# Designing an antibody Fv against an HTH cro/C1-type domain-containing protein

The target is an HTH cro/C1-type domain-containing protein: MAKMKIKIDNNIRRLRFDHNEMTQQALAKKVGASRQTINNVESGKYYPSLELAFLIAEALGSNIEEVFTHEKDKVEQ

The starting Fv, with VH and VL each numbered sequentially: VH: QVQLVQSGAEVKKPGSSVKVSCKASGYTFTSDPMSWVRQAPGQGLEWIGGINPATGRANYNAKFQGRVTITVDKSTTTAYMELSSLRSEDTAVYFCARGKKVGDYILWDVWGQGTTVTVSS VL: DIQMTQSPSSLSASVGDRVTITCKASQSIDDYLAWYQQKPGKAPKFLIYAASKLASGVPDRFSGSGSGTDFTLTISSLQPEDFATYFCQQLWIGPFTFGQGTKLEIK

This is the structural model for those sequences.
Amino acid sequence: MAKMKIKIDNNIRRLRFDHNEMTQQALAKKVGASRQTINNVESGKYYPSLELAFLIAEALGSNIEEVFTHEKDKVEQ
Amino acid sequence: QVQLVQSGAEVKKPGSSVKVSCKASGYTFTSDPMSWVRQAPGQGLEWIGGINPATGRANYNAKFQGRVTITVDKSTTTAYMELSSLRSEDTAVYFCARGKKVGDYILWDVWGQGTTVTVSS
Amino acid sequence: DIQMTQSPSSLSASVGDRVTITCKASQSIDDYLAWYQQKPGKAPKFLIYAASKLASGVPDRFSGSGSGTDFTLTISSLQPEDFATYFCQQLWIGPFTFGQGTKLEIK
């Protein structure tokens, strides 16, 4: 069986701006995470848990597919 | 040196529109948000909205939603704020300010000189 | 919207005095607070960010403190050029609201 991976991008920085120019710290408090966790997710350092992804989308007043997008291309190192 | 230079004073009648410009120089225009603030005579400061010059996307104080449009022209490094359906209570000095990013902080460290808009019949 | 309330609304003081201006947020803004100085007919001048960090070129007689909802600006020894209106601003979340201002006048 071949391993399939997808690349997940996000629009968190854009959506924070669109939603009252919310700071990373303000988003972090809204979702019960650290600012460092939000920064790492926003910058693409790691992917959030499914629970955190839904909380972020709710905090940004957005659908999860608007916040997180994926590409069919395999993940490149 | 970072500068924001605004257009000159305006006298307008109720019901008309005004468009104020803010020419930026001395920094990478697309790197920092630009905000608009007003100050009615003898009053405090009120945030109108802001724009991300890189994306052209604006956000607005709900108080002004529907009457204000904030735009940029990247080629001239100029931001614009247009306020429509003017009323006498819109009489104020209008400022632009850039928001320099330092980590998660936004520093409104440079302001335009202000543009006086007077709305009278 | 986060309301910012300054105290006092006005203050009379003499050169050399120590003055303290307070700013209260209607909800926690951590340390996302700035202070500005404004003289008549001029744009606001940036003084302090992150509640306590001085902007470049601001004299060290200015200091800021606070976190959460309660903040202070202190001028340790007033100079003639310090007579102005001072205001705070929260930068936690838009709309980015300002205090109503504190006018500092010469006694």

All structures and outcomes here are computed predictions, untested by experiment.

## Candidate 1

Problem: Tighter or looser binding after VH I51L and VL L91I together?

Solution: Tighter than the starting design, by prediction. VH position 51 in CDR-H2 only grazes target F17, and VL position 91 in CDR-L3 only grazes target T23, both before and after. These contacts do not explain the gain, and neither mutation can be credited alone. Both are kept, and this candidate becomes the reference, the best design so far.

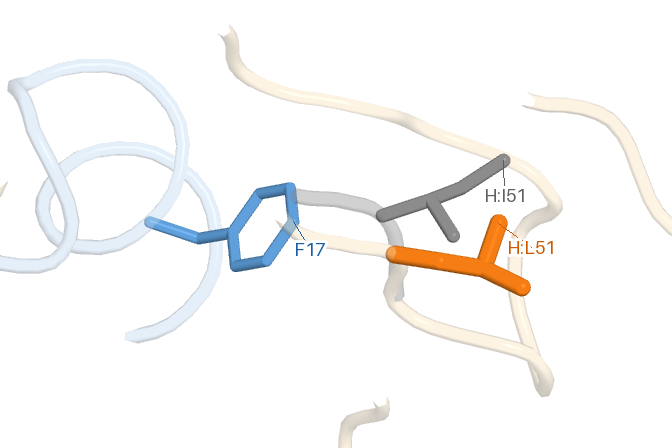
VH I51L beside target F17, with the old side chain gray, the new one orange and the target residue blue. In every panel, a dashed line is a polar contact in that particular model; the text follows the consensus of the predictions, so the two can differ.

## Candidate 2

Problem: Is the VH I106Q variant an improvement over the reference for binding the target?

Solution: Yes, a large predicted improvement. The isoleucine in CDR-H3 hardly reaches target E21, whereas glutamine hydrogen-bonds to it. An amide probably suits this spot because it gives the carboxylate a donor that a hydrocarbon cannot. The mutation joins the reference.

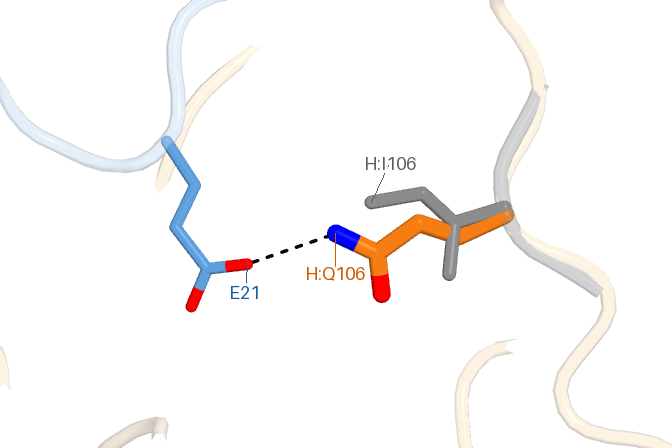
VH I106Q beside target E21.

## Candidate 3

Problem: How would you characterise the effect of VH D104S with VL F96Y on binding?

Solution: Strongly unfavourable: predicted binding suffers. In the reference, VH D104 in CDR-H3 lies against target T23, Q24 and R35 and hydrogen-bonds to the backbone of Q24 and Q25. VL F96 in CDR-L3 rests on target E21. The candidate cannot be placed reliably on the target, so its contacts are unknown, and either mutation could be responsible. Both are dropped.

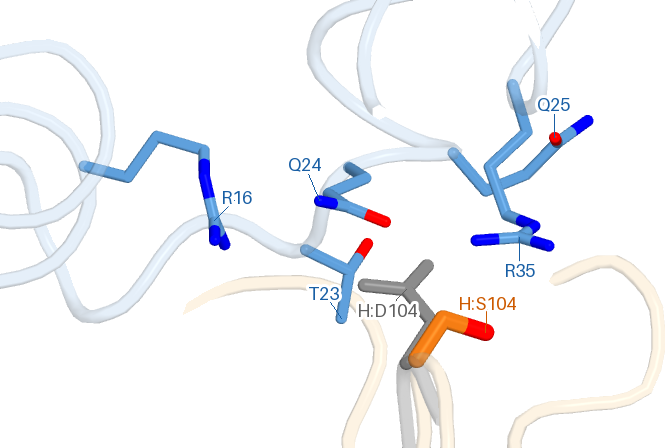
VH D104S laid onto the reference pose, with target R16, T23, Q24, Q25 and R35.

## Candidate 4

Problem: For VL G94T, in which direction does binding move, if at all?

Solution: Downward: modelled binding deteriorates. Threonine keeps the glycine's backbone hydrogen bond with target N20, adds further bonds to it, and presses against N20 and E21. Its CDR-L3 neighbours fare worse: VL W92 loses its hydrogen bonds to target T23, and VL I93 leaves target M22. Fitting a side chain here seems to displace the loop, so glycine stays.

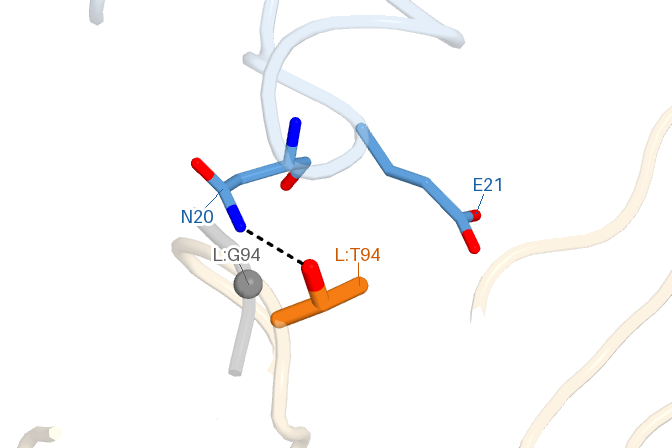
VL G94T beside target N20 and E21.

## Candidate 5

Problem: Tighter or looser binding after VH P33L and VH Q106Y?

Solution: Much looser, in the prediction. The proline in CDR-H1 skims target F17 and E21, while leucine settles against F17. Tyrosine hydrogen-bonds to target E21 as glutamine does and adds packing, but VH N59 loses its own bond to E21. The added bulk may disturb the polar contacts there, though the two mutations cannot be separated. Neither is kept.

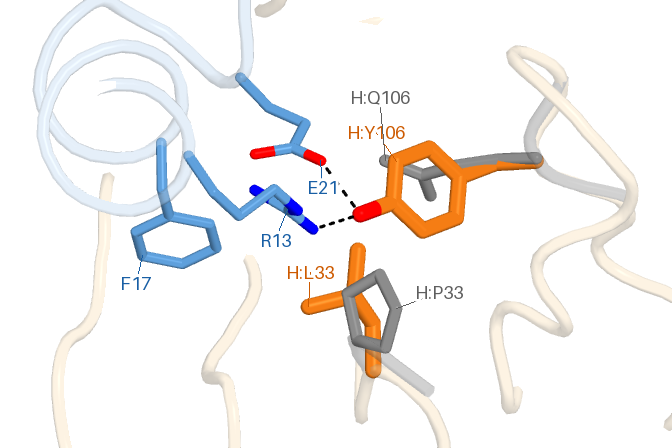
VH Q106Y and P33L with target R13, F17 and E21.

## Candidate 6

Problem: Does VH P33H with VH R57L improve on the reference?

Solution: No, it is predicted to be a large step backward. Histidine makes fuller contact with target F17 than proline does. In CDR-H2, VH R57 lies against target R14 and F17 and forms a salt bridge with D18, while leucine retains only the R14 contact. The lost salt bridge is a plausible cause, but this pair alone cannot establish it. The reference stands.

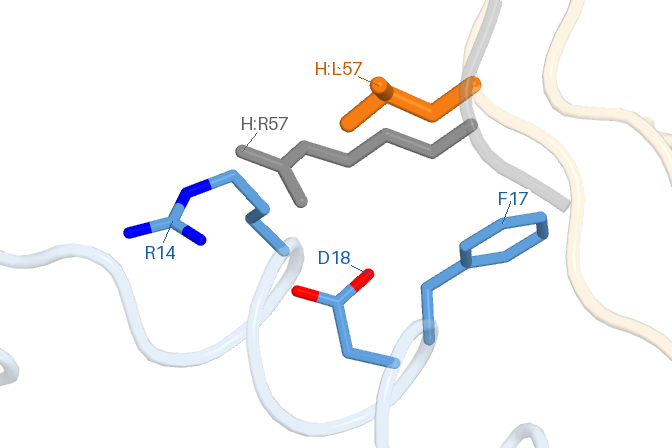
VH R57L with target R14, F17 and D18.

## Candidate 7

Problem: What is the effect of VL G94N on binding?

Solution: Very unfavourable: computed binding suffers badly. Glycine pairs its backbone with that of target N20, but the asparagine candidate yields no trustworthy pose to compare. As with threonine, the loop may need glycine's small size or backbone freedom. The mutation is discarded.

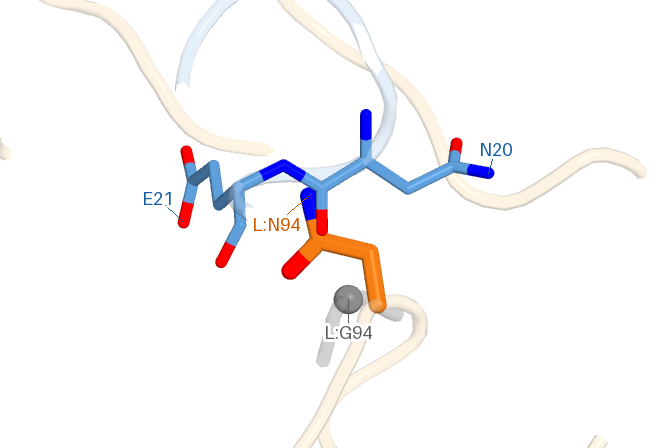
VL G94N with target N20 and E21.

## Candidate 8

Problem: Which way, if any, does binding shift with VL F96Y alone?

Solution: Sharply downward, by prediction. Tyrosine keeps the ring contact with target E21 and adds hydrogen bonds to its side chain and backbone, so the contacts do not explain the loss. Burying a hydroxyl here may cost more than those bonds return. This mutation could account for candidate 3 by itself, and phenylalanine stays.

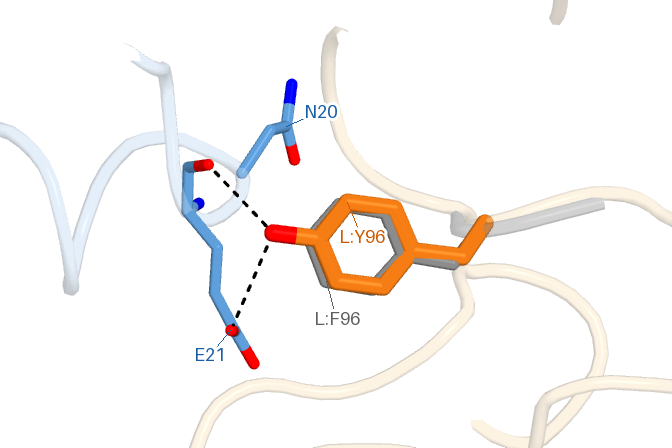
VL F96Y beside target N20 and E21.

## Candidate 9

Problem: Tighter or looser binding after VL W92N?

Solution: Looser, as modelled. The tryptophan in CDR-L3 covers Q25, A26 and K29 on a target helix. Asparagine keeps the backbone hydrogen bonds to target T23 and adds one from its side chain, but gives up that cover. Among other shifts, VL S28 gains a bond to target K29. The new polar contacts apparently cannot replace the lost packing, and the reference is unchanged.

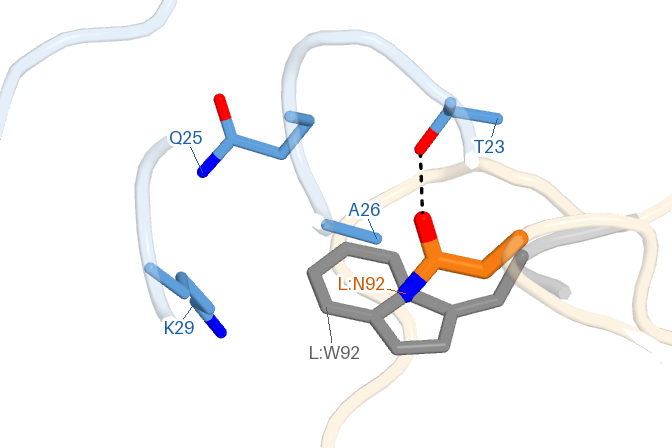
VL W92N with target T23, Q25, A26 and K29.

## Candidate 10

Problem: Is VH P33H alone an improvement over the reference?

Solution: No, predicted binding is on par. Where proline only brushes target F17 and E21, histidine leans on F17 and hydrogen-bonds to E21, with no evident net benefit. Proline stays, and suspicion for the loss in candidate 6 now falls mainly on VH R57L.

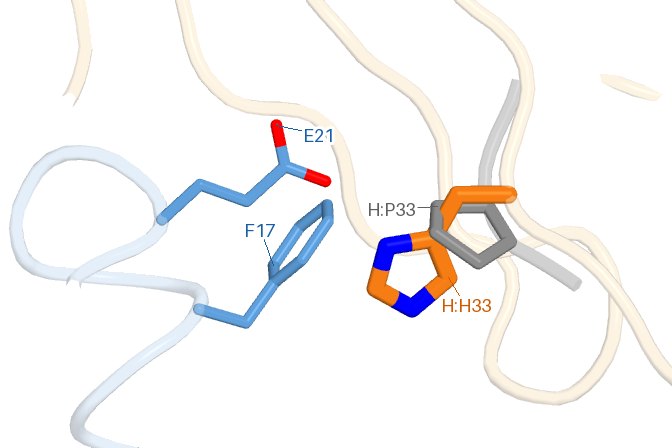
VH P33H beside target F17 and E21.

## Candidate 11

Problem: How would you characterise the effect of VH R57I?

Solution: Strongly unfavourable: expected binding falls far. Isoleucine touches target D18 but cannot form arginine's salt bridge, and the packing against target R14 and F17 goes too. Both hydrophobic replacements remove a like-charge pairing with R14, yet both candidates do poorly, suggesting that arginine's salt bridge and reach outweigh that repulsion. Arginine is retained.

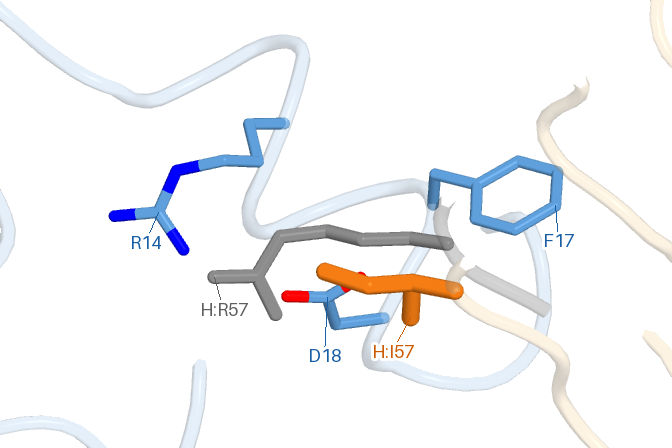
VH R57I with target R14, F17 and D18.

## Candidate 12

Problem: For VL W92L, what is the direction of any change in binding?

Solution: Upward: predicted binding improves. Leucine preserves both the backbone bonds to target T23 and the packing against Q25, A26 and K29. Nearby, VL D30 gains contact with target Q25 and VL I93 with A26, while VH contacts around target R14 and F17 rearrange. A smaller hydrophobic side chain may let the loops sit closer to the helix. The mutation joins the reference.

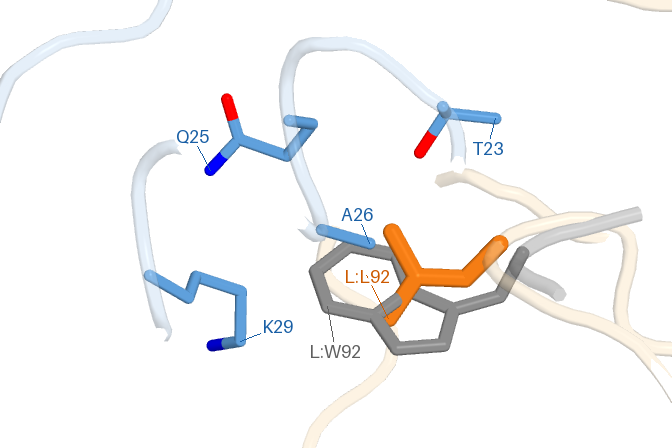
VL W92L with target T23, Q25, A26 and K29.

## Candidate 13

Problem: Tighter or looser binding after VH D104S and VL Y32S?

Solution: Far looser, by prediction. Serine at VH 104 still meets target Q24 and R35 but loses T23 and the hydrogen bonds to the Q24 and Q25 backbone. In CDR-L1, tyrosine's packing against target T23 and Q25 shrinks to a faint touch on Q25. VH Q106 also loses its bond to target E21. Either truncation could contribute, and neither is kept.

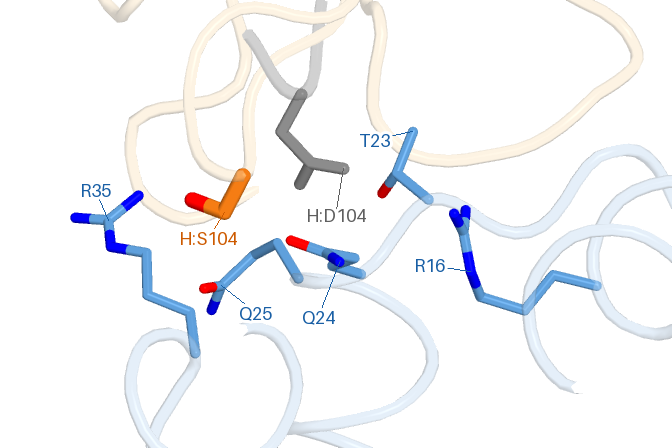
VH D104S with target R16, T23, Q24, Q25 and R35.

## Candidate 14

Problem: Does VH P33V improve on the reference?

Solution: No, the two are computed to be on par. Proline now rests against target F17, and the similarly small, nonpolar valine does the same. VH R57 gains packing against target R14 and F17 while VH N59 loses its bond to target E21, changes that may offset each other. Proline remains.

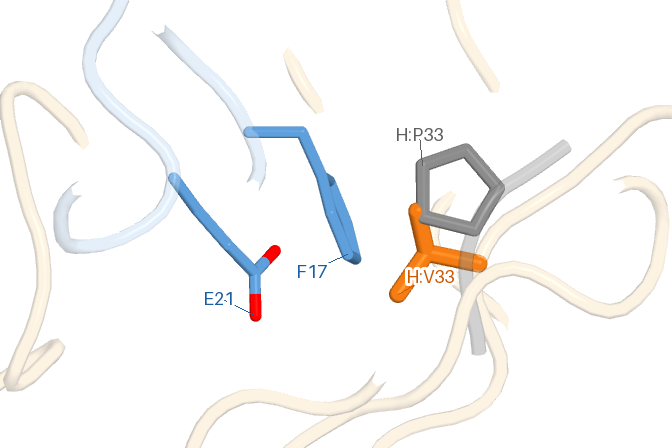
VH P33V beside target F17 and E21.

## Candidate 15

Problem: What effect does VL G94L have on binding?

Solution: A very unfavourable one, in the prediction. No dependable pose emerges, so the fate of the backbone bond to target N20 is unknown. Polar and nonpolar replacements have now both done worse, which suggests a limit of space or backbone shape. Glycine stays.

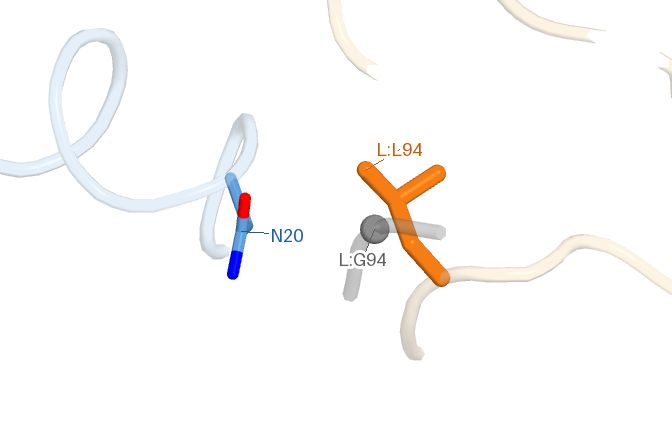
VL G94L with target N20.

## Candidate 16

Problem: In which direction, if any, does VH D104E move binding?

Solution: Downward: modelled binding deteriorates. Glutamate keeps the charge, the packing against target T23 and Q24, and the bonds to the Q24 and Q25 backbone, but loses contact with R35. Packing elsewhere shifts away from target F17 and D18. The extra methylene probably fits less well, so aspartate is retained.

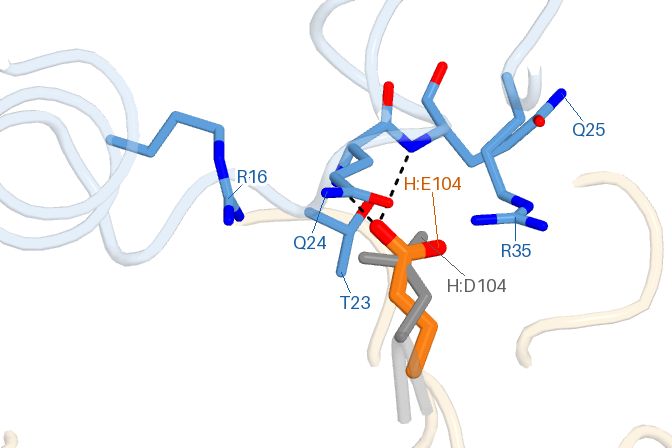
VH D104E with target R16, T23, Q24, Q25 and R35.

## Candidate 17

Problem: Tighter or looser binding after VH G50M?

Solution: Looser, as computed. This CDR-H2 glycine scarcely meets target F17 and E21, and methionine presses against both. However, VH P33 loses its packing against target F17, VH R57 its packing against D18, and VH N59 its bond to E21. Filling the gap appears to crowd out useful neighbours. The mutation is dropped.

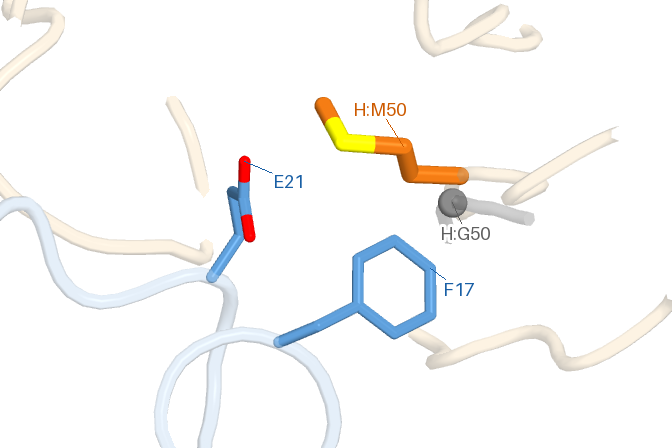
VH G50M beside target F17 and E21.

## Candidate 18

Problem: Is VL D30N an improvement over the reference?

Solution: No, predicted binding is about level. The aspartate in CDR-L1 hydrogen-bonds to target Q25 and forms a salt bridge with K29. Asparagine keeps only packing against Q25 and hydrogen-bonds to K29, as does the backbone of VL S28. Neutral hydrogen bonds seem able to stand in for the charge pair here. Aspartate stays.

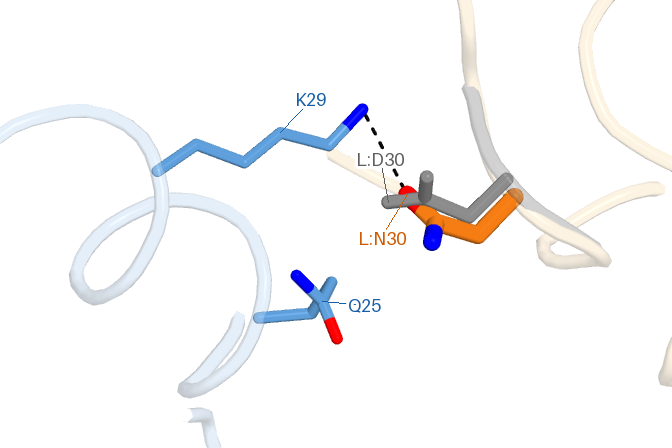
VL D30N beside target Q25 and K29.

## What the target wants from a binder

The best design is candidate 12, which carries VH I51L and I106Q with VL L91I and W92L. It has a confidently modelled interface and is predicted to bind far better than the start.

Its sequence: VH: QVQLVQSGAEVKKPGSSVKVSCKASGYTFTSDPMSWVRQAPGQGLEWIGGLNPATGRANYNAKFQGRVTITVDKSTTTAYMELSSLRSEDTAVYFCARGKKVGDYQLWDVWGQGTTVTVSS VL: DIQMTQSPSSLSASVGDRVTITCKASQSIDDYLAWYQQKPGKAPKFLIYAASKLASGVPDRFSGSGSGTDFTLTISSLQPEDFATYFCQQILIGPFTFGQGTKLEIK

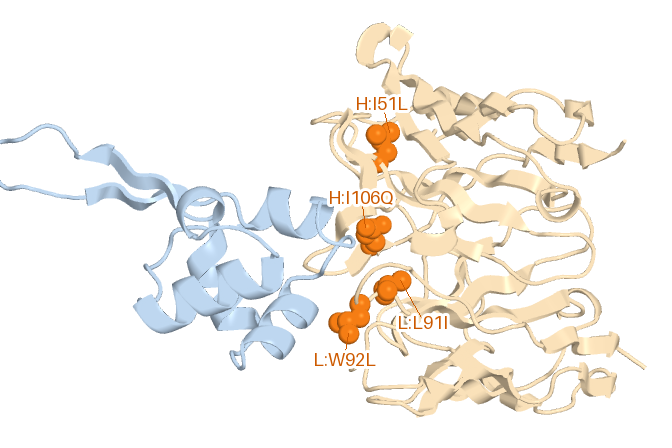
The final complex, with the target pale blue, the binder pale orange and the side chains that differ from the start as orange spheres.

The predictions favour well-fitted polar groups on VH: R57 for the salt bridge with target D18, Q106 alongside N59 for hydrogen bonds to target E21, and the short D104 for the backbone of target Q24 and Q25.

On VL, they favour a compact hydrophobic L92 against the target helix at Q25, A26 and K29, glycine at 94 beside target N20, and phenylalanine at 96 against target E21. VL Y32 is worth preserving, though it is never changed alone, and VH L51 and VL I91 are supported only as a pair. There is latitude at VH 33, which accepts histidine or valine, and at VL 30, which accepts asparagine.

The predictions argue against a side chain at VL 94, a hydroxyl on VL F96, asparagine at VL 92, a hydrophobic residue at VH 57, a longer acid at VH 104 and bulk at VH 50. Extra contacts at a mutated position often bring no predicted gain, so weigh them against what the neighbouring residues lose.